Target, the BRCT domain of the human DNA repair protein REV1: TSSTIFSGVAIYVNGYTDPSAEELRKLMMLHGGQYHVYYSRSKTTHIIATNLPNAKIKELKGEKVIRPEWIVESIKAGRLLSYIPYQL

Starting antibody Fv: VH: EVQLVQSGAEVKKPGASVKVSCKASGYTFTEYGYHWVRQAPGQGLEWIGGIFLELGDIYYRRKFQGRVTMTADTSTSTVYMELSSLRSEDTAVYYCARYDPDGRRSGIPFDYWGQGTLVTVSS VL: DVQVTQSPSSLSASVGDRVTITCRSSQSLLDGGGNNLLSWYLHKPGKAPQLLIYDASKRASGVPDRFSGSGSGTDFTLTISSLQPEDFATYYCLQDYDGKLTFGQGTKVEIK

Predicted structure:
């Protein structure tokens, strides 16, 4: 890894994102985070998505469903930003 | 205890469809993934596709895209695989298998399997 | 798609022999957490497959000590340290790196 910005962060990417899921995977690896191909209720800390149907968002109430910009902008800032402004 | 029980053997003609069921018991059905794997006579194991119920992810092997549909019924804890436009080369034993996304450090693929369902396609 | 290739396709061995089977992936199976997303299965005719090894080296519950897995990245090995009569079967590796899974073509271990 080249930094620890995402230490303790494990993401699952749902649907189309920009950056792509593959790019987000690389960014996690570079910055101390983890990437899960499948959602893990006990281990995934953040769900990354740009668009989710309202019904699915309601099913996920209480989960951290976060826009991909959170990752990009945290890297740019050099530290982990609050996810709250990025939450769907 | 964890069990995956599949529907019985099927005999089909070319061009028909088959729907195989896999009933889960002994654990929280919706927290796992369910995959389908087949073995044709004299051949190795072949992954067909899988469904993860928590967020509804579905993945199909490219060669089956357009012919396979995987669904689940949470009220009966049952997953289904439907394969259409059957050909003689689809004759195989079809297995369902569970994928545990919450394994110790990474997911545990296929820790439990159904007993298998023979599908025979003959004219 | 990620491909995995096993070697050999078959082998003949006697009870007590050390058996080694290899699996090579078309790309690295290492994830960001240091996990190698490669597993091994045993399959006998008329029976469901059985998980032996996951994460390249972790034995599944109830699997005897004689089974071990090793390797990282693209090259992986299953070793049976002392072959037993119940070990004559076909063995498969499986990758689960990207949500679309791929089995190796299988290695049949036959009695000599």
């Amino acid at each position: 890894t080249s930094s620890t910005i995402f230490s303790g962060v494990a993401i699952y990417v749902n649907g189309y994102t920009d950056p792509s899921a593959e790019e987000l995977r690389k960014l996690m690896m570079l910055h101390g985070g983890q990437y899960h191909v499948y959602y893990s209720r006990s281990k995934t800390t953040h769900i990354i998505a740009t668009n989710l149907p309202n019904a699915k968002i309601k099913e996920l109430k209480g989960e951290k469903v976060i826009r991909p910009e959170w990752i990009v902008e945290s890297i740019k800032a050099g530290r982990l930003l609050s996810y709250i402004p990025y939450q769907l | 205890e964890v069990q995956l029980v599949q529907s019985g053997a099927e005999v089909k003609k070319p061009g028909a469809s088959v729907k195989v069921s896999c009933k889960a018991s002994g654990y929280t059905f919706t927290e796992y993934g369910y995959h389908w794997v087949r073995q044709a006579p004299g051949q190795g194991l072949e992954w067909i596709g899988g469904i993860f119920l928590e967020l509804g992810d579905i993945y199909y092997r490219r060669k089956f895209q357009g012919r396979v549909t995987m669904t689940a019924d949470t009220s009966t804890s049952t997953v289904y695989m439907e394969l259409s436009s059957l050909r003689s080369e689809d004759t195989a034993v079809y297995y369902c298998a569970r994928y545990d996304p919450d394994g110790r450090r990474s997911g545990i693929p296929f820790d439990y399997w159904g007993q298998g369902t023979l599908v025979t396609v003959s004219s | 798609d990620v491909q995995v290739t096993q070697s050999p396709s078959s082998l003949s061995a006697s009870v007590g022999d050390r058996v080694t089977i290899t699996c090579r992936s078309s790309q690295s199976l290492l994830d960001g957490g240091g996990n190698n997303l490669l597993s091994w299965y045993l399959h006998k005719p008329g029976k469901a497959p059985q998980l032996l090894i996951y994460d390249a080296s972790k034995r599944a519950s109830g699997v005897p000590d004689r089974f071990s897995g090793s390797g990282s990245g693209t090259d992986f090995t299953l070793t049976i340290s002392s072959l037993q009569p119940e070990d004559f079967a076909t063995y498969y590796c499986l990758q689960d790196y990207d949500g679309k899974l791929t089995f190796g073509q299988g290695t049949k271990v036959e009695i000599k």

Residues are numbered sequentially along each chain, not by an antibody scheme. All structures and binding outcomes here were predicted by computation, and none came from an assay.

The site centred on a target loop running from Val37 to Lys43, with aromatic Tyr38 and Tyr39 followed by serines and basic residues. Target Tyr12, Asn14, Lys56 and Leu60 formed a patch facing the heavy chain, while target Glu22, Arg25 and the Gln34 strand lay toward the light chain. Each candidate was compared with the parent sequence, meaning the best design up to that point.

## Candidate 1

Once heavy-chain Glu31Asp/Leu55Met was introduced, the predicted interaction strengthened, and both replacements were kept. In CDR-H1, the shorter aspartate preserved the salt bridge to target Arg41. In CDR-H2, leucine had rested against target Tyr12, Tyr39 and Leu60, and methionine extended that packing to Asn14 and Lys56. Its backbone hydrogen bond switched from target Lys56 to Asn14, while heavy-chain Glu54 picked up one to Lys56. A flexible, unbranched side chain may have fitted this patch better, although neither replacement was tested alone.

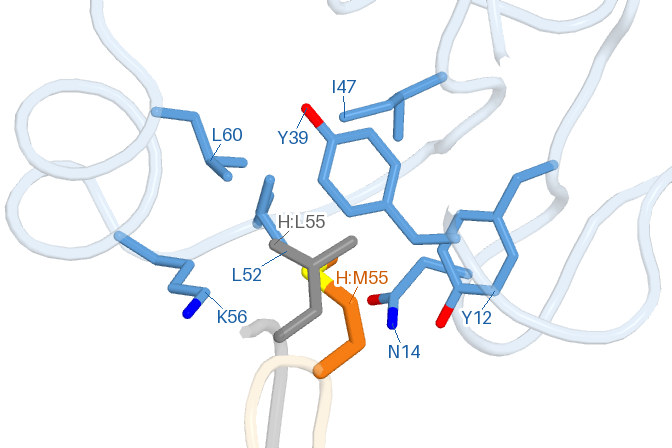
Heavy-chain Leu55Met near target Tyr12, Asn14, Tyr39, Lys56 and Leu60, with the old side chain gray, the new one orange and target residues blue. The close-ups each come from a single predicted structure, whose polar contacts are dashed; the text follows the consensus of the predictions, so the two can differ.

## Candidate 2

The variant combining heavy-chain Asp102Trp with light-chain Gly99Met was a far weaker predicted binder than the parent sequence. The CDR-H3 aspartate had hydrogen-bonded to target Ser40, Ser42 and the loop backbone, and paired with target Lys43. The glycine had only grazed target Val37 and Tyr38. The variant could not be placed reliably, so lost polar bonds and added bulk were both possible causes.

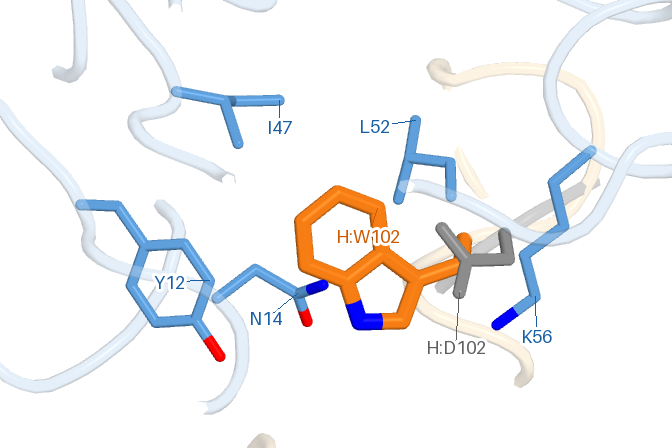
Heavy-chain Asp102Trp near target Tyr12, Asn14 and Lys56, with the old binder superimposed on the new pose.

## Candidate 3

Heavy-chain Arg104Pro was computed to be stabilizing for binding and joined the parent sequence. Both residues made only glancing contact with target Lys43, so the contacts did not explain the gain. Proline may have stiffened CDR-H3, or removing a positive charge may have eased the approach to a basic target loop.

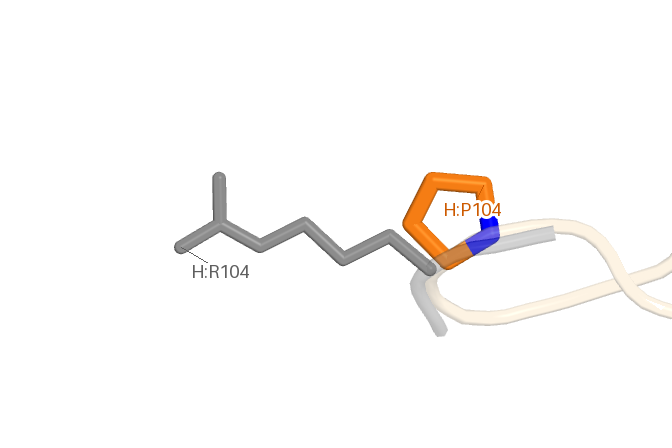
Heavy-chain Arg104Pro, with no target residue near enough to be drawn.

## Candidate 4

With heavy-chain Tyr99Met/Arg105Asp and light-chain Leu30Ser in place, the modelled interaction grew stronger, and all three were carried forward. Methionine took over the tyrosine's packing against target Tyr38. Heavy-chain position 105 stayed at the fringe of target Lys43, where a negative charge plausibly suited better. The light-chain leucine had brushed target Met29, whereas serine made a backbone hydrogen bond to target Arg25.

Light-chain Asp31 also gained a hydrogen bond to target Gln34, though heavy-chain Asp57 and Tyr59 lost packing contacts. No single replacement could be credited with the net gain.

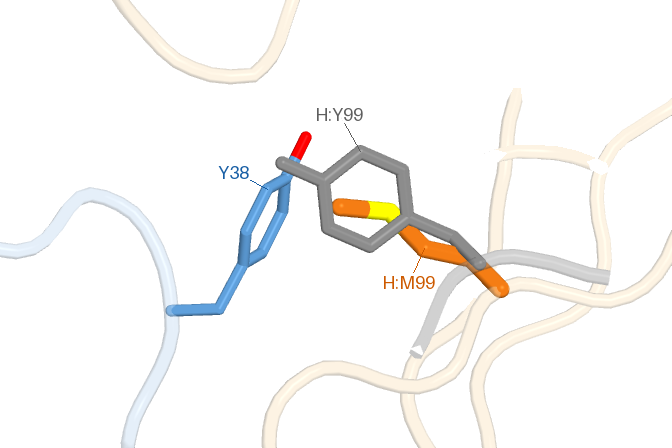
Heavy-chain Tyr99Met beside target Tyr38.

## Candidate 5

Set against the parent sequence, heavy-chain Asp102Tyr with light-chain Gly32Thr/Asp98Tyr was predicted to bind far more weakly. The heavy-chain aspartate had held target Ser40, Arg41 and Ser42 through hydrogen bonds and a salt bridge, which a neutral aromatic ring would struggle to reproduce. Both light-chain positions had been marginal contacts, but enlarging them could have caused crowding. No dependable complex emerged to separate these explanations.

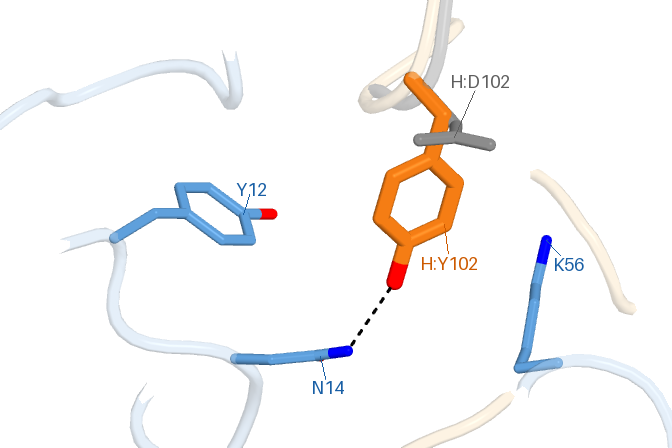
Heavy-chain Asp102Tyr near target Tyr12, Asn14 and Lys56, with the old binder overlaid on the new pose.

## Candidate 6

For heavy-chain Asp102Trp with light-chain Asp31Ile/Gly32Val, the computed verdict was strongly destabilizing. Besides the heavy-chain carboxylate, this removed the light-chain side chain that had hydrogen-bonded to target Gln34. It also put a branched residue where glycine had skimmed target Met29, Gly33 and Gln34. The resulting pose was uncertain, and any of the three replacements could have contributed.

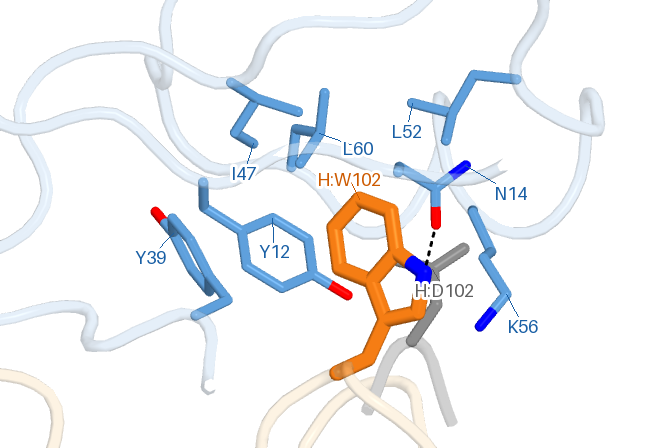
Heavy-chain Asp102Trp near target Tyr12, Tyr39 and Leu60, with the old binder superimposed on the new pose.

## Candidate 7

Once light-chain Gly99Met was introduced alone, the predicted interaction weakened sharply. Methionine packed against target Val37 and Tyr38, which glycine had scarcely reached. Other contacts shifted, some forming and others breaking, with the hydrogen bond from light-chain Asp31 to target Gln34 among the losses.

Extra local packing thus did not ensure a better interface, perhaps because CDR-L3 needed the small size or backbone freedom of glycine. This replacement could also have accounted for much of the loss in candidate 2.

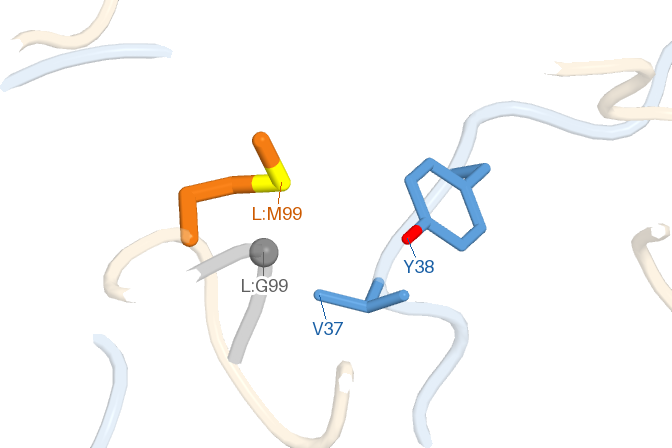
Light-chain Gly99Met beside target Val37 and Tyr38.

## Candidate 8

The light-chain Asp96Thr/Tyr97Phe variant was a much weaker modelled binder than the parent sequence. Aspartate had hydrogen-bonded to and packed against target Tyr38, while threonine merely brushed Val37. Phenylalanine still lay against target Arg25 but lost the backbone bond to it, along with the tyrosine's hydrogen bond and packing with target Glu22. Stripping these polar groups from CDR-L3 probably loosened the light chain's hold.

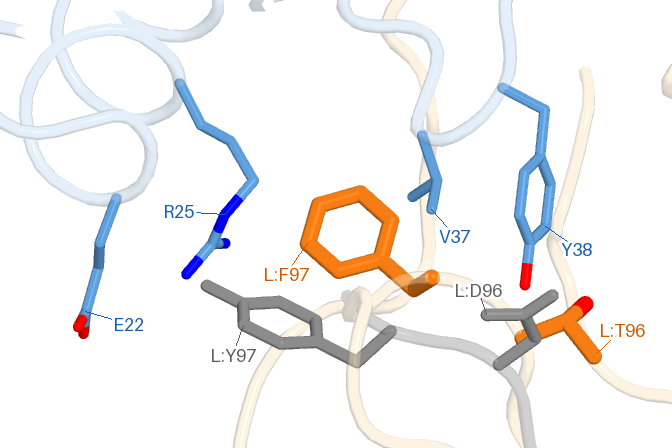
Light-chain Asp96Thr/Tyr97Phe with target Glu22, Arg25, Val37 and Tyr38.

## Candidate 9

Light-chain Asp96Leu was predicted to be strongly destabilizing for binding. Leucine resembles aspartate in shape but has no side-chain hydrogen-bond acceptor, and it lost the contact with target Tyr38. Heavy-chain His35 bonded to that tyrosine instead, while heavy-chain contacts with target Arg41 fell away. Candidate 8 had shown a similar rearrangement, suggesting that this aspartate helped seat the whole target loop.

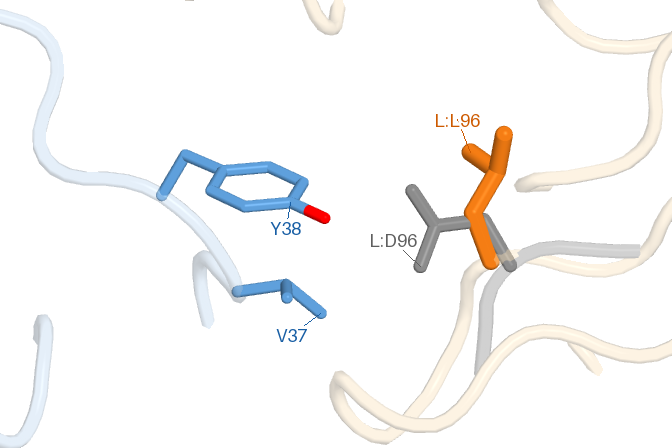
Light-chain Asp96Leu beside target Val37 and Tyr38.

## Candidate 10

After heavy-chain Phe52Trp was introduced, the computed interaction weakened. Phenylalanine had packed against target Tyr38, but the larger indole made only light contact with Tyr38 and Tyr39. It may have been unable to settle into the same space. New backbone hydrogen bonds from CDR-H3 to target Ser40 and Lys43 did not compensate.

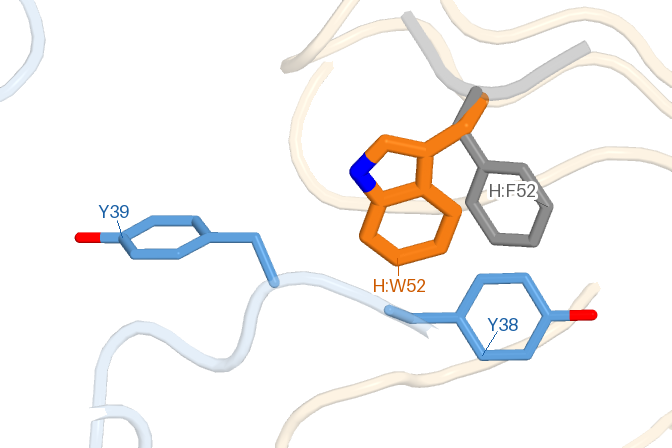
Heavy-chain Phe52Trp beside target Tyr38 and Tyr39.

## Candidate 11

Compared with the parent sequence, light-chain Asp31Tyr was a weaker predicted binder. Tyrosine kept the backbone pairing with target Tyr35 and added packing against His36, but gave up the aspartate's hydrogen bond to Gln34. Further away, heavy-chain Phe52 lost its packing with target Tyr38. A short polar residue seemed to suit this strand better than a ring.

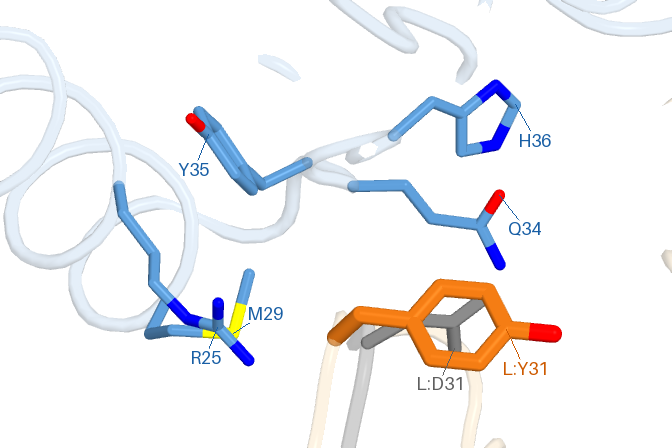
Light-chain Asp31Tyr with target Gln34, Tyr35 and His36.

## Candidate 12

The computed verdict on heavy-chain Phe52Leu/Asp57Asn was roughly neutral, and the parent sequence was retained. Leucine maintained the packing against target Tyr38, suggesting that an aromatic ring was not essential there. Asparagine kept the hydrogen bond to target Tyr12 and added one to Asn14, while light-chain Asp31 lost its contacts with target Gln34. Gains and losses may have cancelled.

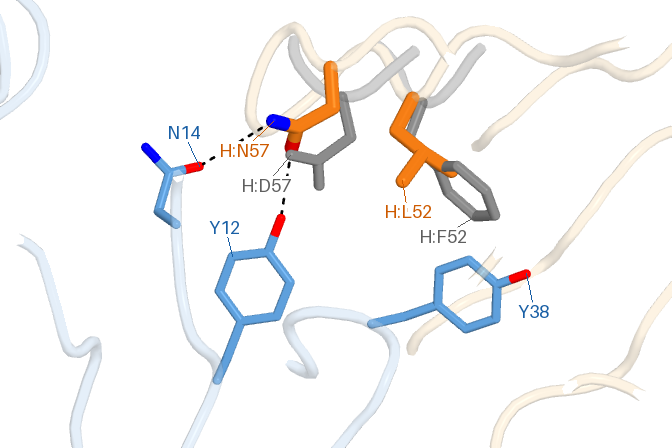
Heavy-chain Phe52Leu/Asp57Asn with target Tyr12, Asn14 and Tyr38.

## Candidate 13

Once heavy-chain Pro101Trp and light-chain Tyr97Lys were introduced, predicted binding fell steeply. Proline had sat against target Tyr38, and tyrosine had engaged target Glu22 and Arg25. No trustworthy arrangement was found for the variant. Tryptophan might have distorted CDR-H3, and lysine would have replaced a packing ring with a positive charge near the target arginine.

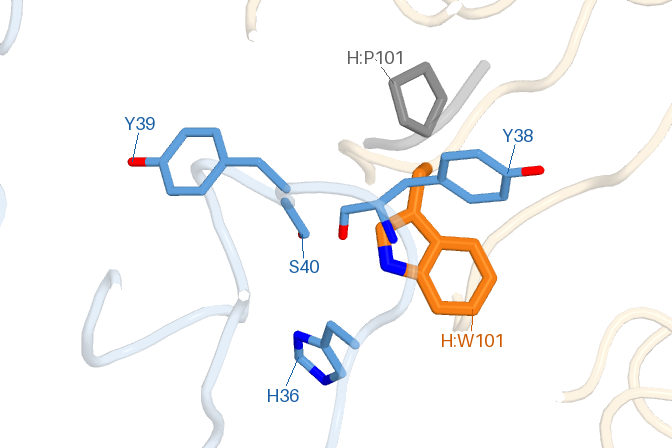
Heavy-chain Pro101Trp with target His36, Tyr38, Tyr39 and Ser40.

## Candidate 14

The variant carrying heavy-chain Phe52Leu/Asp102Ser and light-chain Leu101Pro was expected to bind far more weakly than the parent sequence. Its contacts could not be assigned with confidence. Leucine at heavy-chain position 52 had been tolerated in candidate 12, which pointed toward the other replacements. Serine lacked the charge and reach that aspartate had offered target Ser40, Arg41 and Ser42. Proline, replacing a leucine at the edge of target Tyr38, could have bent CDR-L3.

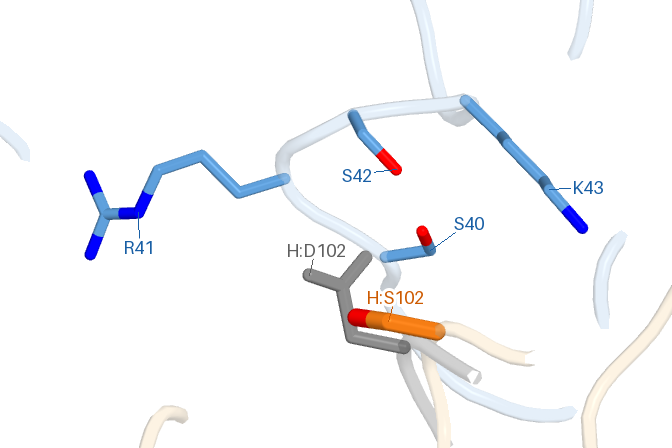
Heavy-chain Asp102Ser with target Ser40, Arg41, Ser42 and Lys43.

## Candidate 15

Light-chain Gly32Leu was modelled as severely destabilizing for binding. Glycine had only skirted target Met29, Gly33 and Gln34, yet this replacement alone left the binder without a well-defined placement. There may have been no room for leucine, or CDR-L1 may have needed a conformation favored by glycine. The same problem could have affected candidates 5 and 6.

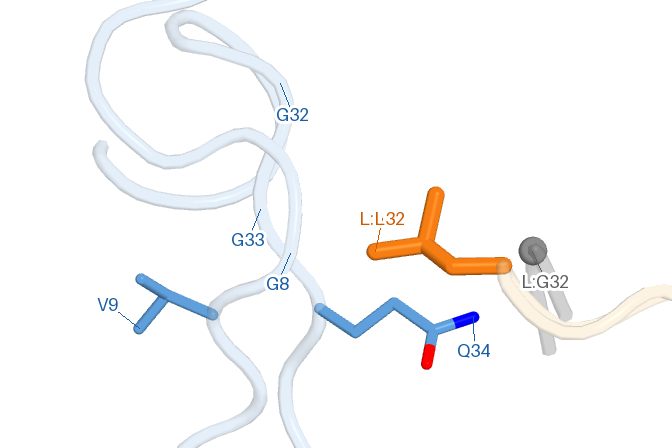
Light-chain Gly32Leu near target Gly32, Gly33 and Gln34, with the old binder overlaid on the new pose.

## Candidate 16

With heavy-chain Asp31Glu/Met55Phe/Asp57Asn introduced, the predicted interaction weakened. Glutamate kept the salt bridge to target Arg41, phenylalanine touched the same residues as methionine, and asparagine bonded to target Asn14 as well as Tyr12. These local contacts did not explain the decline. Light-chain Asp31 lost hold of target Gln34, but that had also happened in the neutral candidate 12. The rigid ring or the longer acid may have fitted less well.

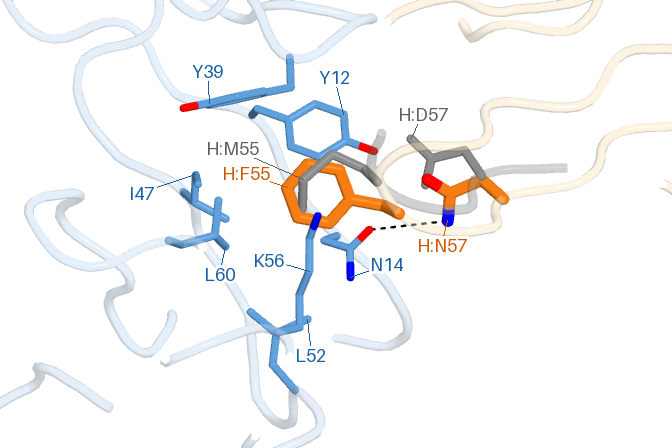
Heavy-chain Met55Phe/Asp57Asn with target Tyr12, Asn14, Tyr39, Lys56 and Leu60.

## The final design and the target's preferences

Candidate 4 was the best design overall, with far better predicted binding than the start. It carried heavy-chain Glu31Asp/Leu55Met/Tyr99Met/Arg104Pro/Arg105Asp and light-chain Leu30Ser, and its interface was modelled with moderate confidence.

Final sequence: VH: EVQLVQSGAEVKKPGASVKVSCKASGYTFTDYGYHWVRQAPGQGLEWIGGIFLEMGDIYYRRKFQGRVTMTADTSTSTVYMELSSLRSEDTAVYYCARMDPDGPDSGIPFDYWGQGTLVTVSS VL: DVQVTQSPSSLSASVGDRVTITCRSSQSLSDGGGNNLLSWYLHKPGKAPQLLIYDASKRASGVPDRFSGSGSGTDFTLTISSLQPEDFATYYCLQDYDGKLTFGQGTKVEIK

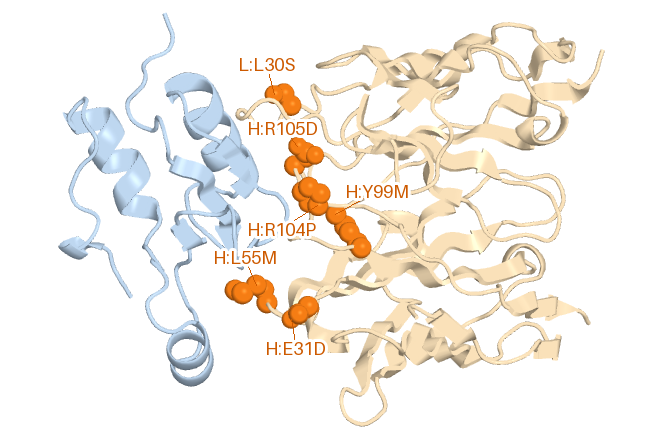
The final complex, with the target pale blue, the binder pale orange and side chains that differ from the start shown as orange spheres.

The predictions favored acidic residues facing the target's basic loop. Heavy-chain Asp31, Glu54 and Asp102 converged on target Arg41, and Asp102 also bonded to the flanking serines. Every candidate that replaced heavy-chain Asp102 fared far worse, although each carried other replacements too. Both candidates that removed a nearby heavy-chain arginine, at 104 or 105, improved.

Around target Tyr38, the predictions favored moderately sized hydrophobic residues on the heavy chain: phenylalanine or possibly leucine at 52, methionine at 99 and proline at 101. Light-chain Asp96 supplied the hydrogen-bond partner. The patch around target Tyr12 suited flexible heavy-chain Met55 beside a polar residue at 57. Light-chain Ser30, Asp31 and Tyr97 completed the interface with hydrogen bonds to target Arg25, Gln34 and Glu22, respectively.

The predictions argued against exchanging the contacting aspartates for hydrophobic side chains, placing tryptophan at heavy-chain position 52, or adding bulk at light-chain Gly32 and Gly99, even though those glycines hardly touched the target.